# A nanobody against an ester cyclase

The surface this nanobody covers, on an ester cyclase from Pseudomonadota, includes a helical face of mixed polar and nonpolar residues, neighbouring loops, and a cluster of hydrophobic side chains from loops and strands. All structures and binding outcomes here are computed, and none has been measured.

Target sequence: MLLRKVFRIGKNVRSLMEAQVPFGNGVAMRDRLNSKTGGPTMEKPLADIYRDYIACLNGQDWENLGHFVHQAVSHNGRAFGLAGYRAMLEQDFKAIPDLQFSIDLLVCEPPTVAARLAFDCTPVGVFLGLPVNGRKIQFAENVFYTFDNGLIKGVWSIIDKASIEAQL

Starting nanobody: EVQLVESGGGLVQPGGSLRLSCTTSTSIDNFFALGWYRQAPGKQRELVASIIYGGDTDYADSMKGRFTISRDNARNTVFLEMNNLTTEDTAVYYCNALSSVLGSDVTDYWGQGTQVTVSS

Predicted starting complex, target first:
């Protein structure tokens, strides 16, 4: 009884492509590739793109989410689209006003990123069907991402709900 | 737990109108997406209309211009206004709500459905 079709998404692909270039270019931490010898143009490492994406989430910079997330993004097999993905995140910050994404472990094998995200936050009310009710809890989320031209297109995640239950 | 209750279905003549309501047992702000689906006999359930947390709406192509989804947060209610109905709109209409936490544990909630019958 799961229906996949929930959203129709906005289409701002031009803005995504333009933002992609500035994020992937010119920073000192990127390995310098010589432009004088005709060497390859070094794209921003996927790990740095991912860290910028996490900063975007923590800053709640939703107008720029499309610089990191594909218009056709899916999450755990559902076709969310960018608008649906944004709506989900906005709702998350409402439910958890002190939400902060902290990267505990990061593994990159382009076009794939795997992350363990750590949380230390205070969900208001019911959270994952559990009566958290403003108690500060710690938990982790394990996430796999697939990228398409520097944009997140597929996301698979799981939260360690058992560790939350143990804190209640 | 979470309950969705539809109302407003019934018998209507072609060209007529109906307004469906779906009342949720919890705040509709707890869902990142709300929608109406329908299922005619022998057919698959299909999306009719949806509304997301930010207010953007989406409609199946055949419903555009005839159907309107809206929400009343104060009453925890989602509406579907259906105009210019035809016999092809005869179906059971279902309310749907989606919740998630950080994209994990996406949960679908469904009402029991309300019958809409369009016949002369």

Numbering is sequential along each chain, with no antibody scheme. Each mutant is made from and compared with the current lead, initially the starting nanobody.

## The helical face and a target strand

Problem: What is S104V likely to do to binding?

Solution: Likely nothing. In the binder's CDR3 loop, serine hydrogen-bonds to the backbone of target I159. Valine gives up that bond but packs against target L128 as well as I159 in a shifted pose, perhaps an even trade. Serine stays.

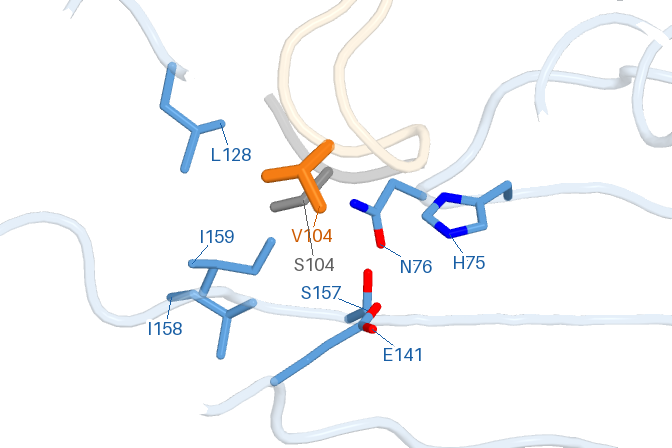
S104V near target L128 and I159, with the old side chain gray, the new one orange and target residues blue. Throughout, dashed lines are the polar contacts of just the one model drawn; the text counts only contacts that most of the models share.

Problem: Is Y53R a predicted gain, loss or neutral change for binding?

Solution: A loss. The CDR2 tyrosine lies against A87, E90, Q91 and K94 of the target helix. Arginine hydrogen-bonds to Q91 but loses that packing, and the pose moves. Its positive charge, close to K94, probably adds repulsion.

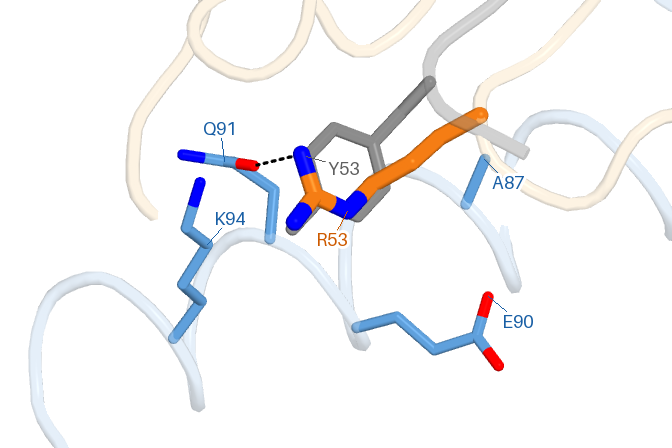
Y53R beside target A87, E90, Q91 and K94.

Problem: Are D29Q and D58Y together expected to impair binding?

Solution: Yes, severely. In the current lead, D29 of CDR1 forms a salt bridge with target K94 and a backbone hydrogen bond to target Q91, while D58 of CDR2 has no consistent contact. The mutant cannot be placed reliably, so the cause remains open.

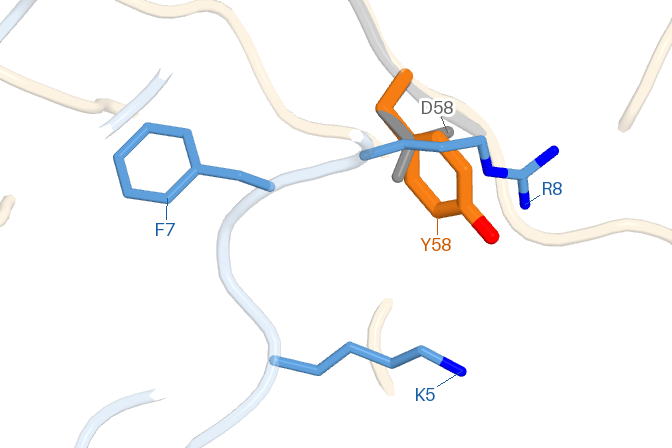
D58Y laid onto the earlier pose, near target K5, F7 and R8.

Problem: Is predicted binding lost with N30D and Y53R?

Solution: Yes, it declines. Binder position 30 only grazes target Q91 either way. The pose shifts and some CDR3 contacts rearrange, while arginine again replaces ring packing with a charge near target K94. Y53R is unfavourable alone, so it may explain this result.

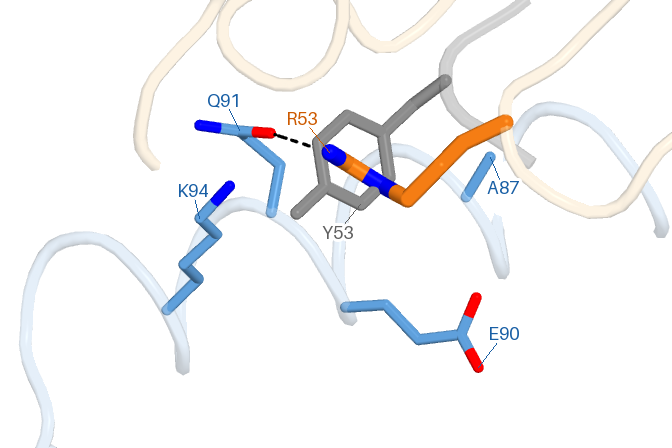
Y53R with target A87, E90, Q91 and K94.

Problem: How is Y53H likely to affect binding?

Solution: It likely diminishes it. Where tyrosine covers a stretch of target helix, histidine merely brushes A87 in an altered pose. A smaller, more polar ring seems insufficient here.

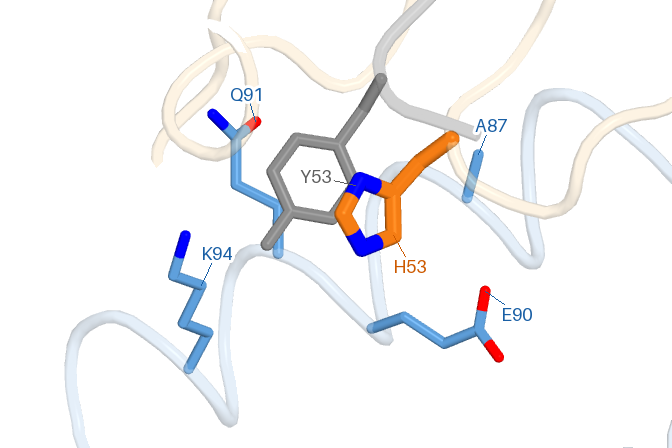
Y53H alongside target A87, E90, Q91 and K94.

## The hydrophobic cluster and surrounding loops

Problem: Do F31W and L102K give a predicted binding gain, loss or neither?

Solution: A large loss, with no dependable pose. F31 of CDR1 hardly meets the target, whereas L102 of CDR3 nestles among target L99, F101, F119, F139 and I159. Burying lysine's charge there is plausibly costly, though the tryptophan may contribute.

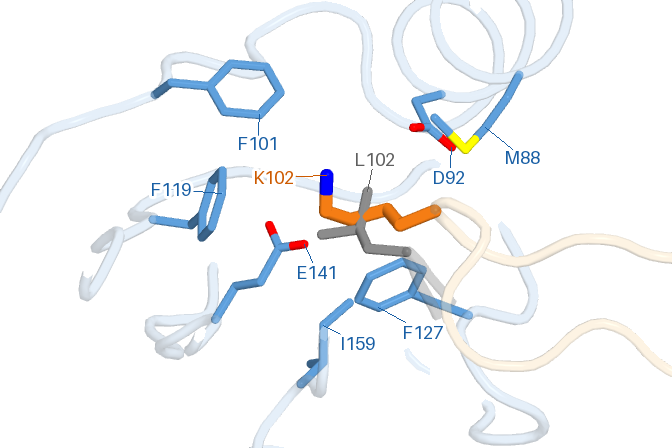
L102K among target F101, F119, F127 and I159.

Problem: Are Y53F and V101D expected to impair binding?

Solution: No, predicted binding improves, and this mutant becomes the current lead. Binder F53 keeps tyrosine's helix contacts, suggesting the hydroxyl is dispensable. In CDR3, D101 loses valine's contact with target I159 but stays against F127 and L128 and hydrogen-bonds to the L128 backbone. Binder L102 also gains target F127. Neither mutation can be credited alone.

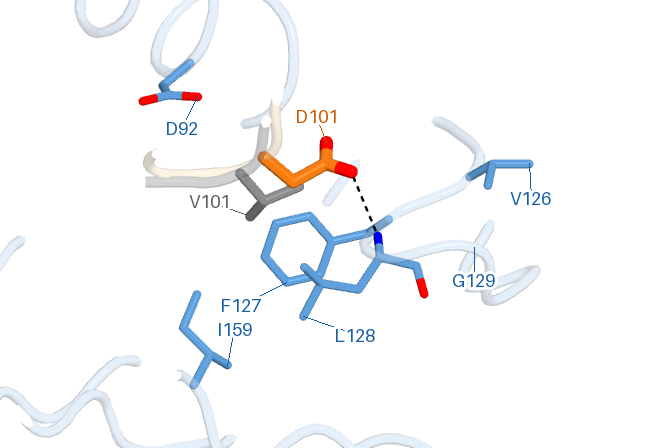
V101D near target F127, L128, G129 and I159.

Problem: Does modelled binding fall with V106P?

Solution: Yes, it falls. The CDR3 valine rests against target R78 and F80, while proline keeps only R78 and the pose moves. Proline's constrained backbone may reshape the loop.

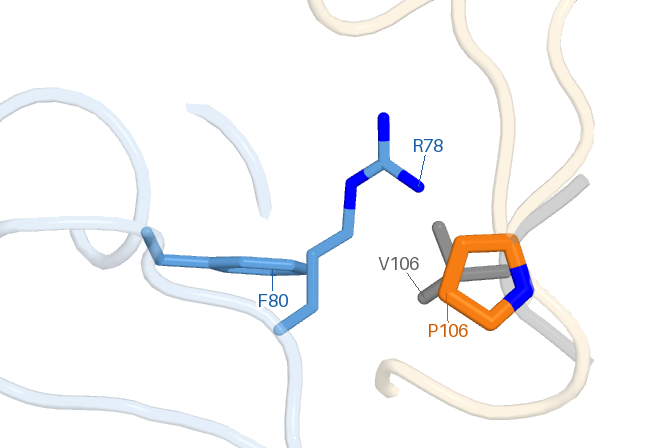
V106P beside target R78 and F80.

Problem: What are L98G and D101A likely to do to binding?

Solution: Likely diminish it greatly. Alanine still meets target F127 and L128 but loses the hydrogen bond, and glycine gives up a faint contact with target R78. The pose shifts, and binder I52 and F53 lose helix contacts. A looser CDR3, the missing bond or both could be responsible.

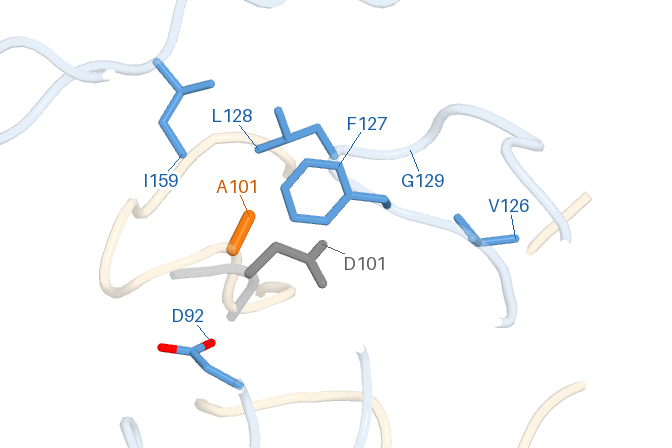
D101A near target F127, L128 and G129.

Problem: Is the I28L and N30R mutant a predicted gain, loss or neutral for binding?

Solution: A gain, and both CDR1 mutations join the current lead. Position 28 makes no lasting target contact before or after, and arginine adds only a glancing approach to target V126 alongside Q91. These contacts do not explain the improvement.

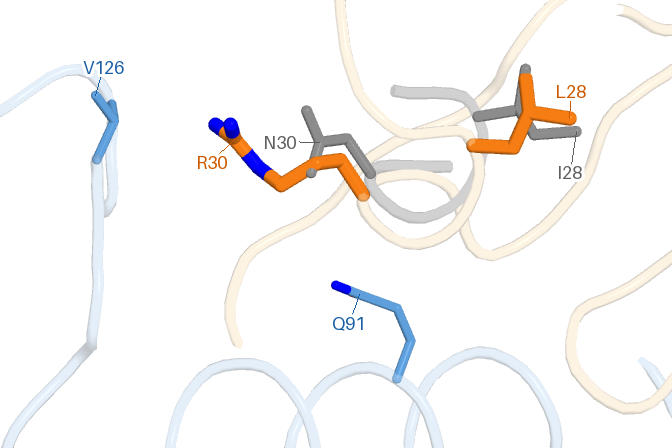
N30R and I28L with target Q91 and V126.

Problem: Are S100G and G103N predicted to impair binding?

Solution: Yes, greatly. In CDR3, position 103 loses its backbone hydrogen bond to target H75, and position 100 loses a light touch on target M88. Binder F32 also leaves target Q91. Relocating a glycine may alter the loop's preferred shape, but the two effects are not separated.

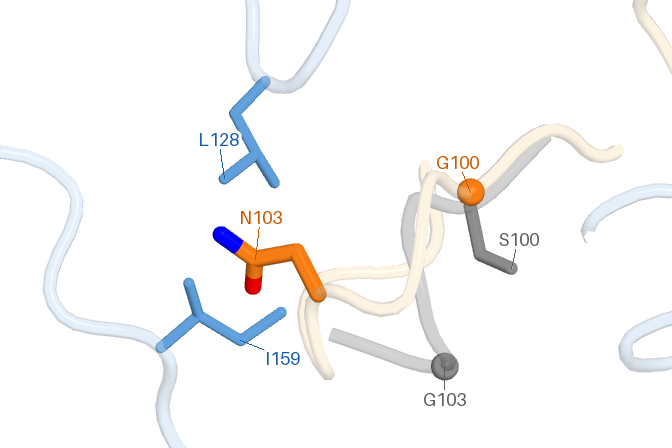
G103N and S100G near target L128 and I159, with the old binder laid onto the new pose.

## Along the helix and into the cluster

Problem: Is computed binding lost with F32Y and V106N?

Solution: Yes, it declines. In a shifted pose, the CDR1 tyrosine keeps target F80 and M88 but exchanges A87 and Q91 for F7. Binder N106 loses valine's contact with target F80. Both mutations add polarity around this nonpolar patch, which may suit it poorly.

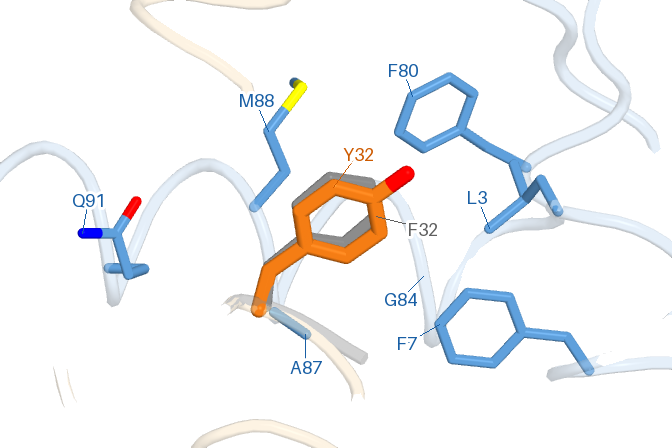
F32Y among target F7, F80, A87, M88 and Q91.

Problem: What is I52F likely to do to binding?

Solution: Likely enhance it, making this the current lead. The CDR2 phenylalanine keeps target A83 and A87 and adds G84. These small residues probably leave a flat stretch of helix that a ring covers well. Elsewhere, binder L98 gains target F80, while binder F32 loses target Q91.

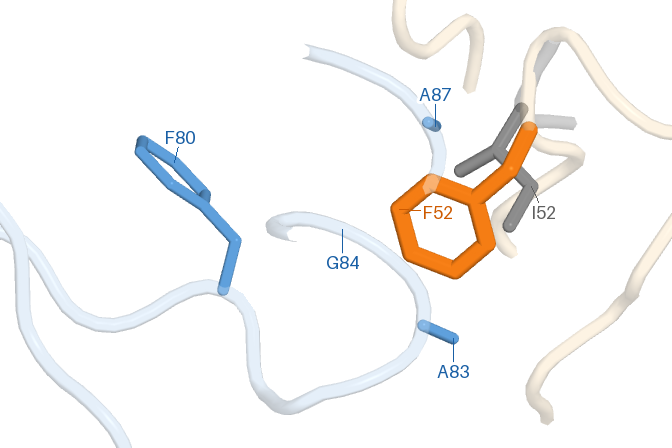
I52F beside target F80, A83, G84 and A87.

Problem: Do F52N and L102I amount to a predicted gain, loss or no change in binding?

Solution: A loss. Of the ring's target contacts, asparagine keeps only A87. Isoleucine stays in the cluster and reaches target I96, but loses F101, F139 and the backbone hydrogen bond to D92. Reduced helix coverage and different branching may each matter.

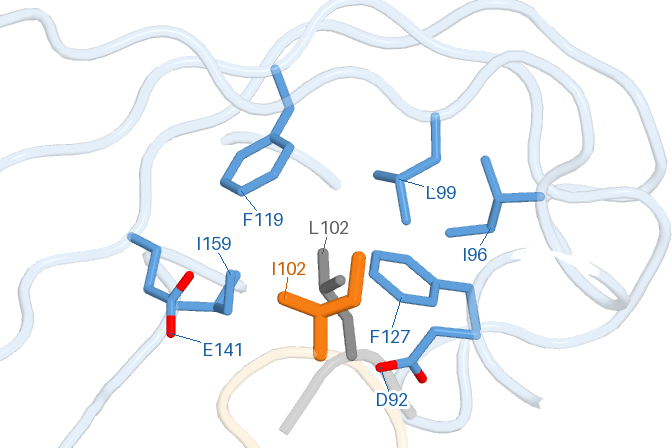
L102I among target D92, I96, L99, F119, F127 and I159.

Problem: Are F52L and G103N expected to impair binding?

Solution: No, predicted binding is about the same, and the current lead stays. Leucine loses target G84, while asparagine, in a shifted pose, lies against target H75 and hydrogen-bonds to E141. The changes may offset each other. Asparagine at 103 is thus tolerated in this setting, unlike in the earlier pairing with S100G.

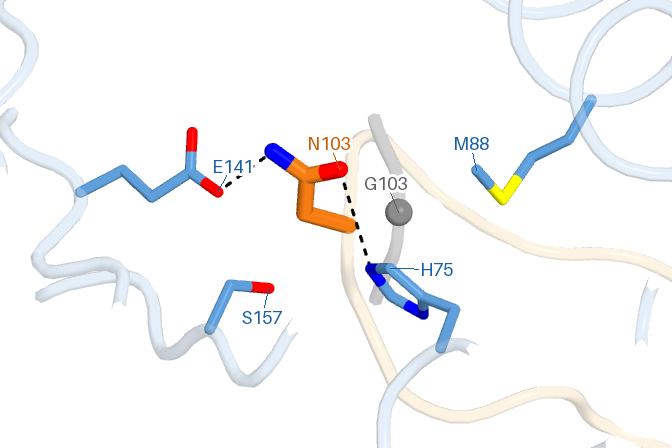
G103N near target H75, M88, E141 and S157, with the old binder laid onto the new pose.

Problem: Is predicted binding lost with L102E?

Solution: Yes, it weakens. Glutamate gives up leucine's whole hydrophobic cluster and only skims target L128 and G129. Neighbouring binder D101 loses its packing and hydrogen bond too. The cluster appears to disfavour charge, consistent with the mutant carrying L102K.

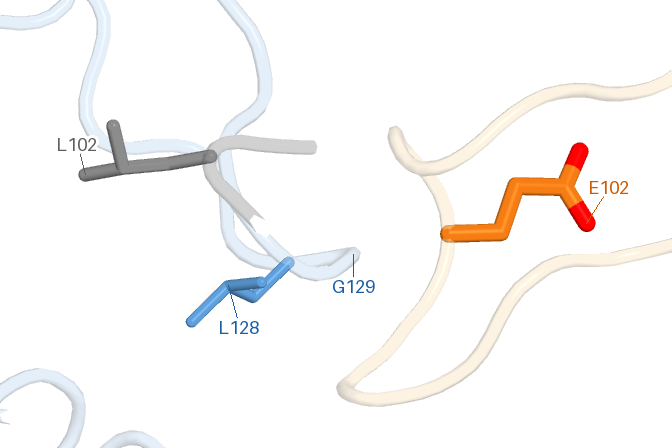
L102E near target L128 and G129, with the old binder laid onto the new pose.

Problem: How is F53R likely to affect binding?

Solution: It likely diminishes it. Arginine retains target E90, Q91 and K94 and hydrogen-bonds to Q91, but loses A87, while binder D29 loses its backbone bond to target Q91. With much of the packing preserved, repulsion from K94 is again a plausible cause.

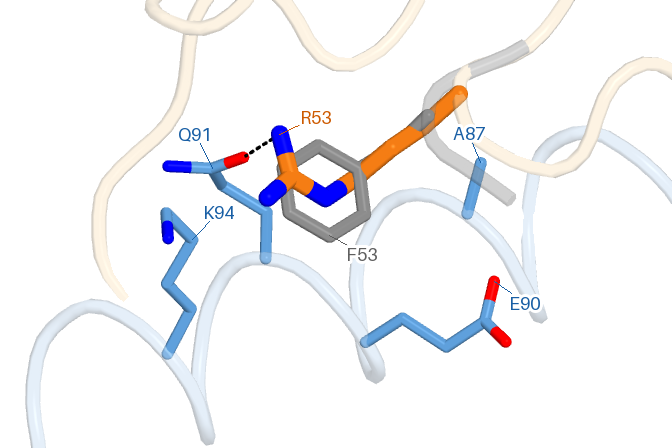
F53R beside target A87, E90, Q91 and K94.

## The whole interface

The best design carries I28L, N30R, I52F, Y53F and V101D. It is predicted to bind far better than the start, with a confidently modelled interface.

Final sequence: EVQLVESGGGLVQPGGSLRLSCTTSTSLDRFFALGWYRQAPGKQRELVASIFFGGDTDYADSMKGRFTISRDNARNTVFLEMNNLTTEDTAVYYCNALSSDLGSDVTDYWGQGTQVTVSS

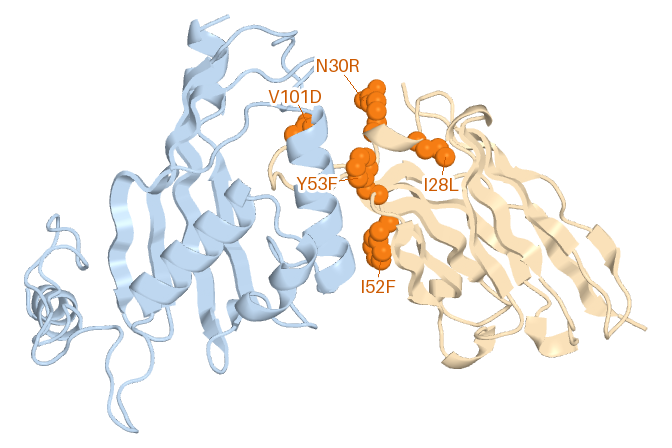
The final complex, with the target pale blue, the binder pale orange and side chains that differ from the start as orange spheres.

On the target helix, the predictions favour broad nonpolar rings: binder F52 over target A83, G84 and A87, and binder F53 or Y53 against target A87, E90, Q91 and K94. Binder F32 and V106 supply nonpolar cover for target F80.

In CDR3, they favour leucine at 102, filling the target's hydrophobic cluster. Beside it, binder D101 bonds to the target L128 backbone, though its benefit is seen only together with Y53F. Binder G103 offers backbone bonds to target H75 and S157, and binder D108, never varied, pairs with target R78.

The predictions argue against charge at binder position 102, arginine or histidine at 53, and proline at 106. With less certainty, since the mutations come in pairs, they also discourage added polarity at 32, 52 and 106 and new glycines at 98 or 100.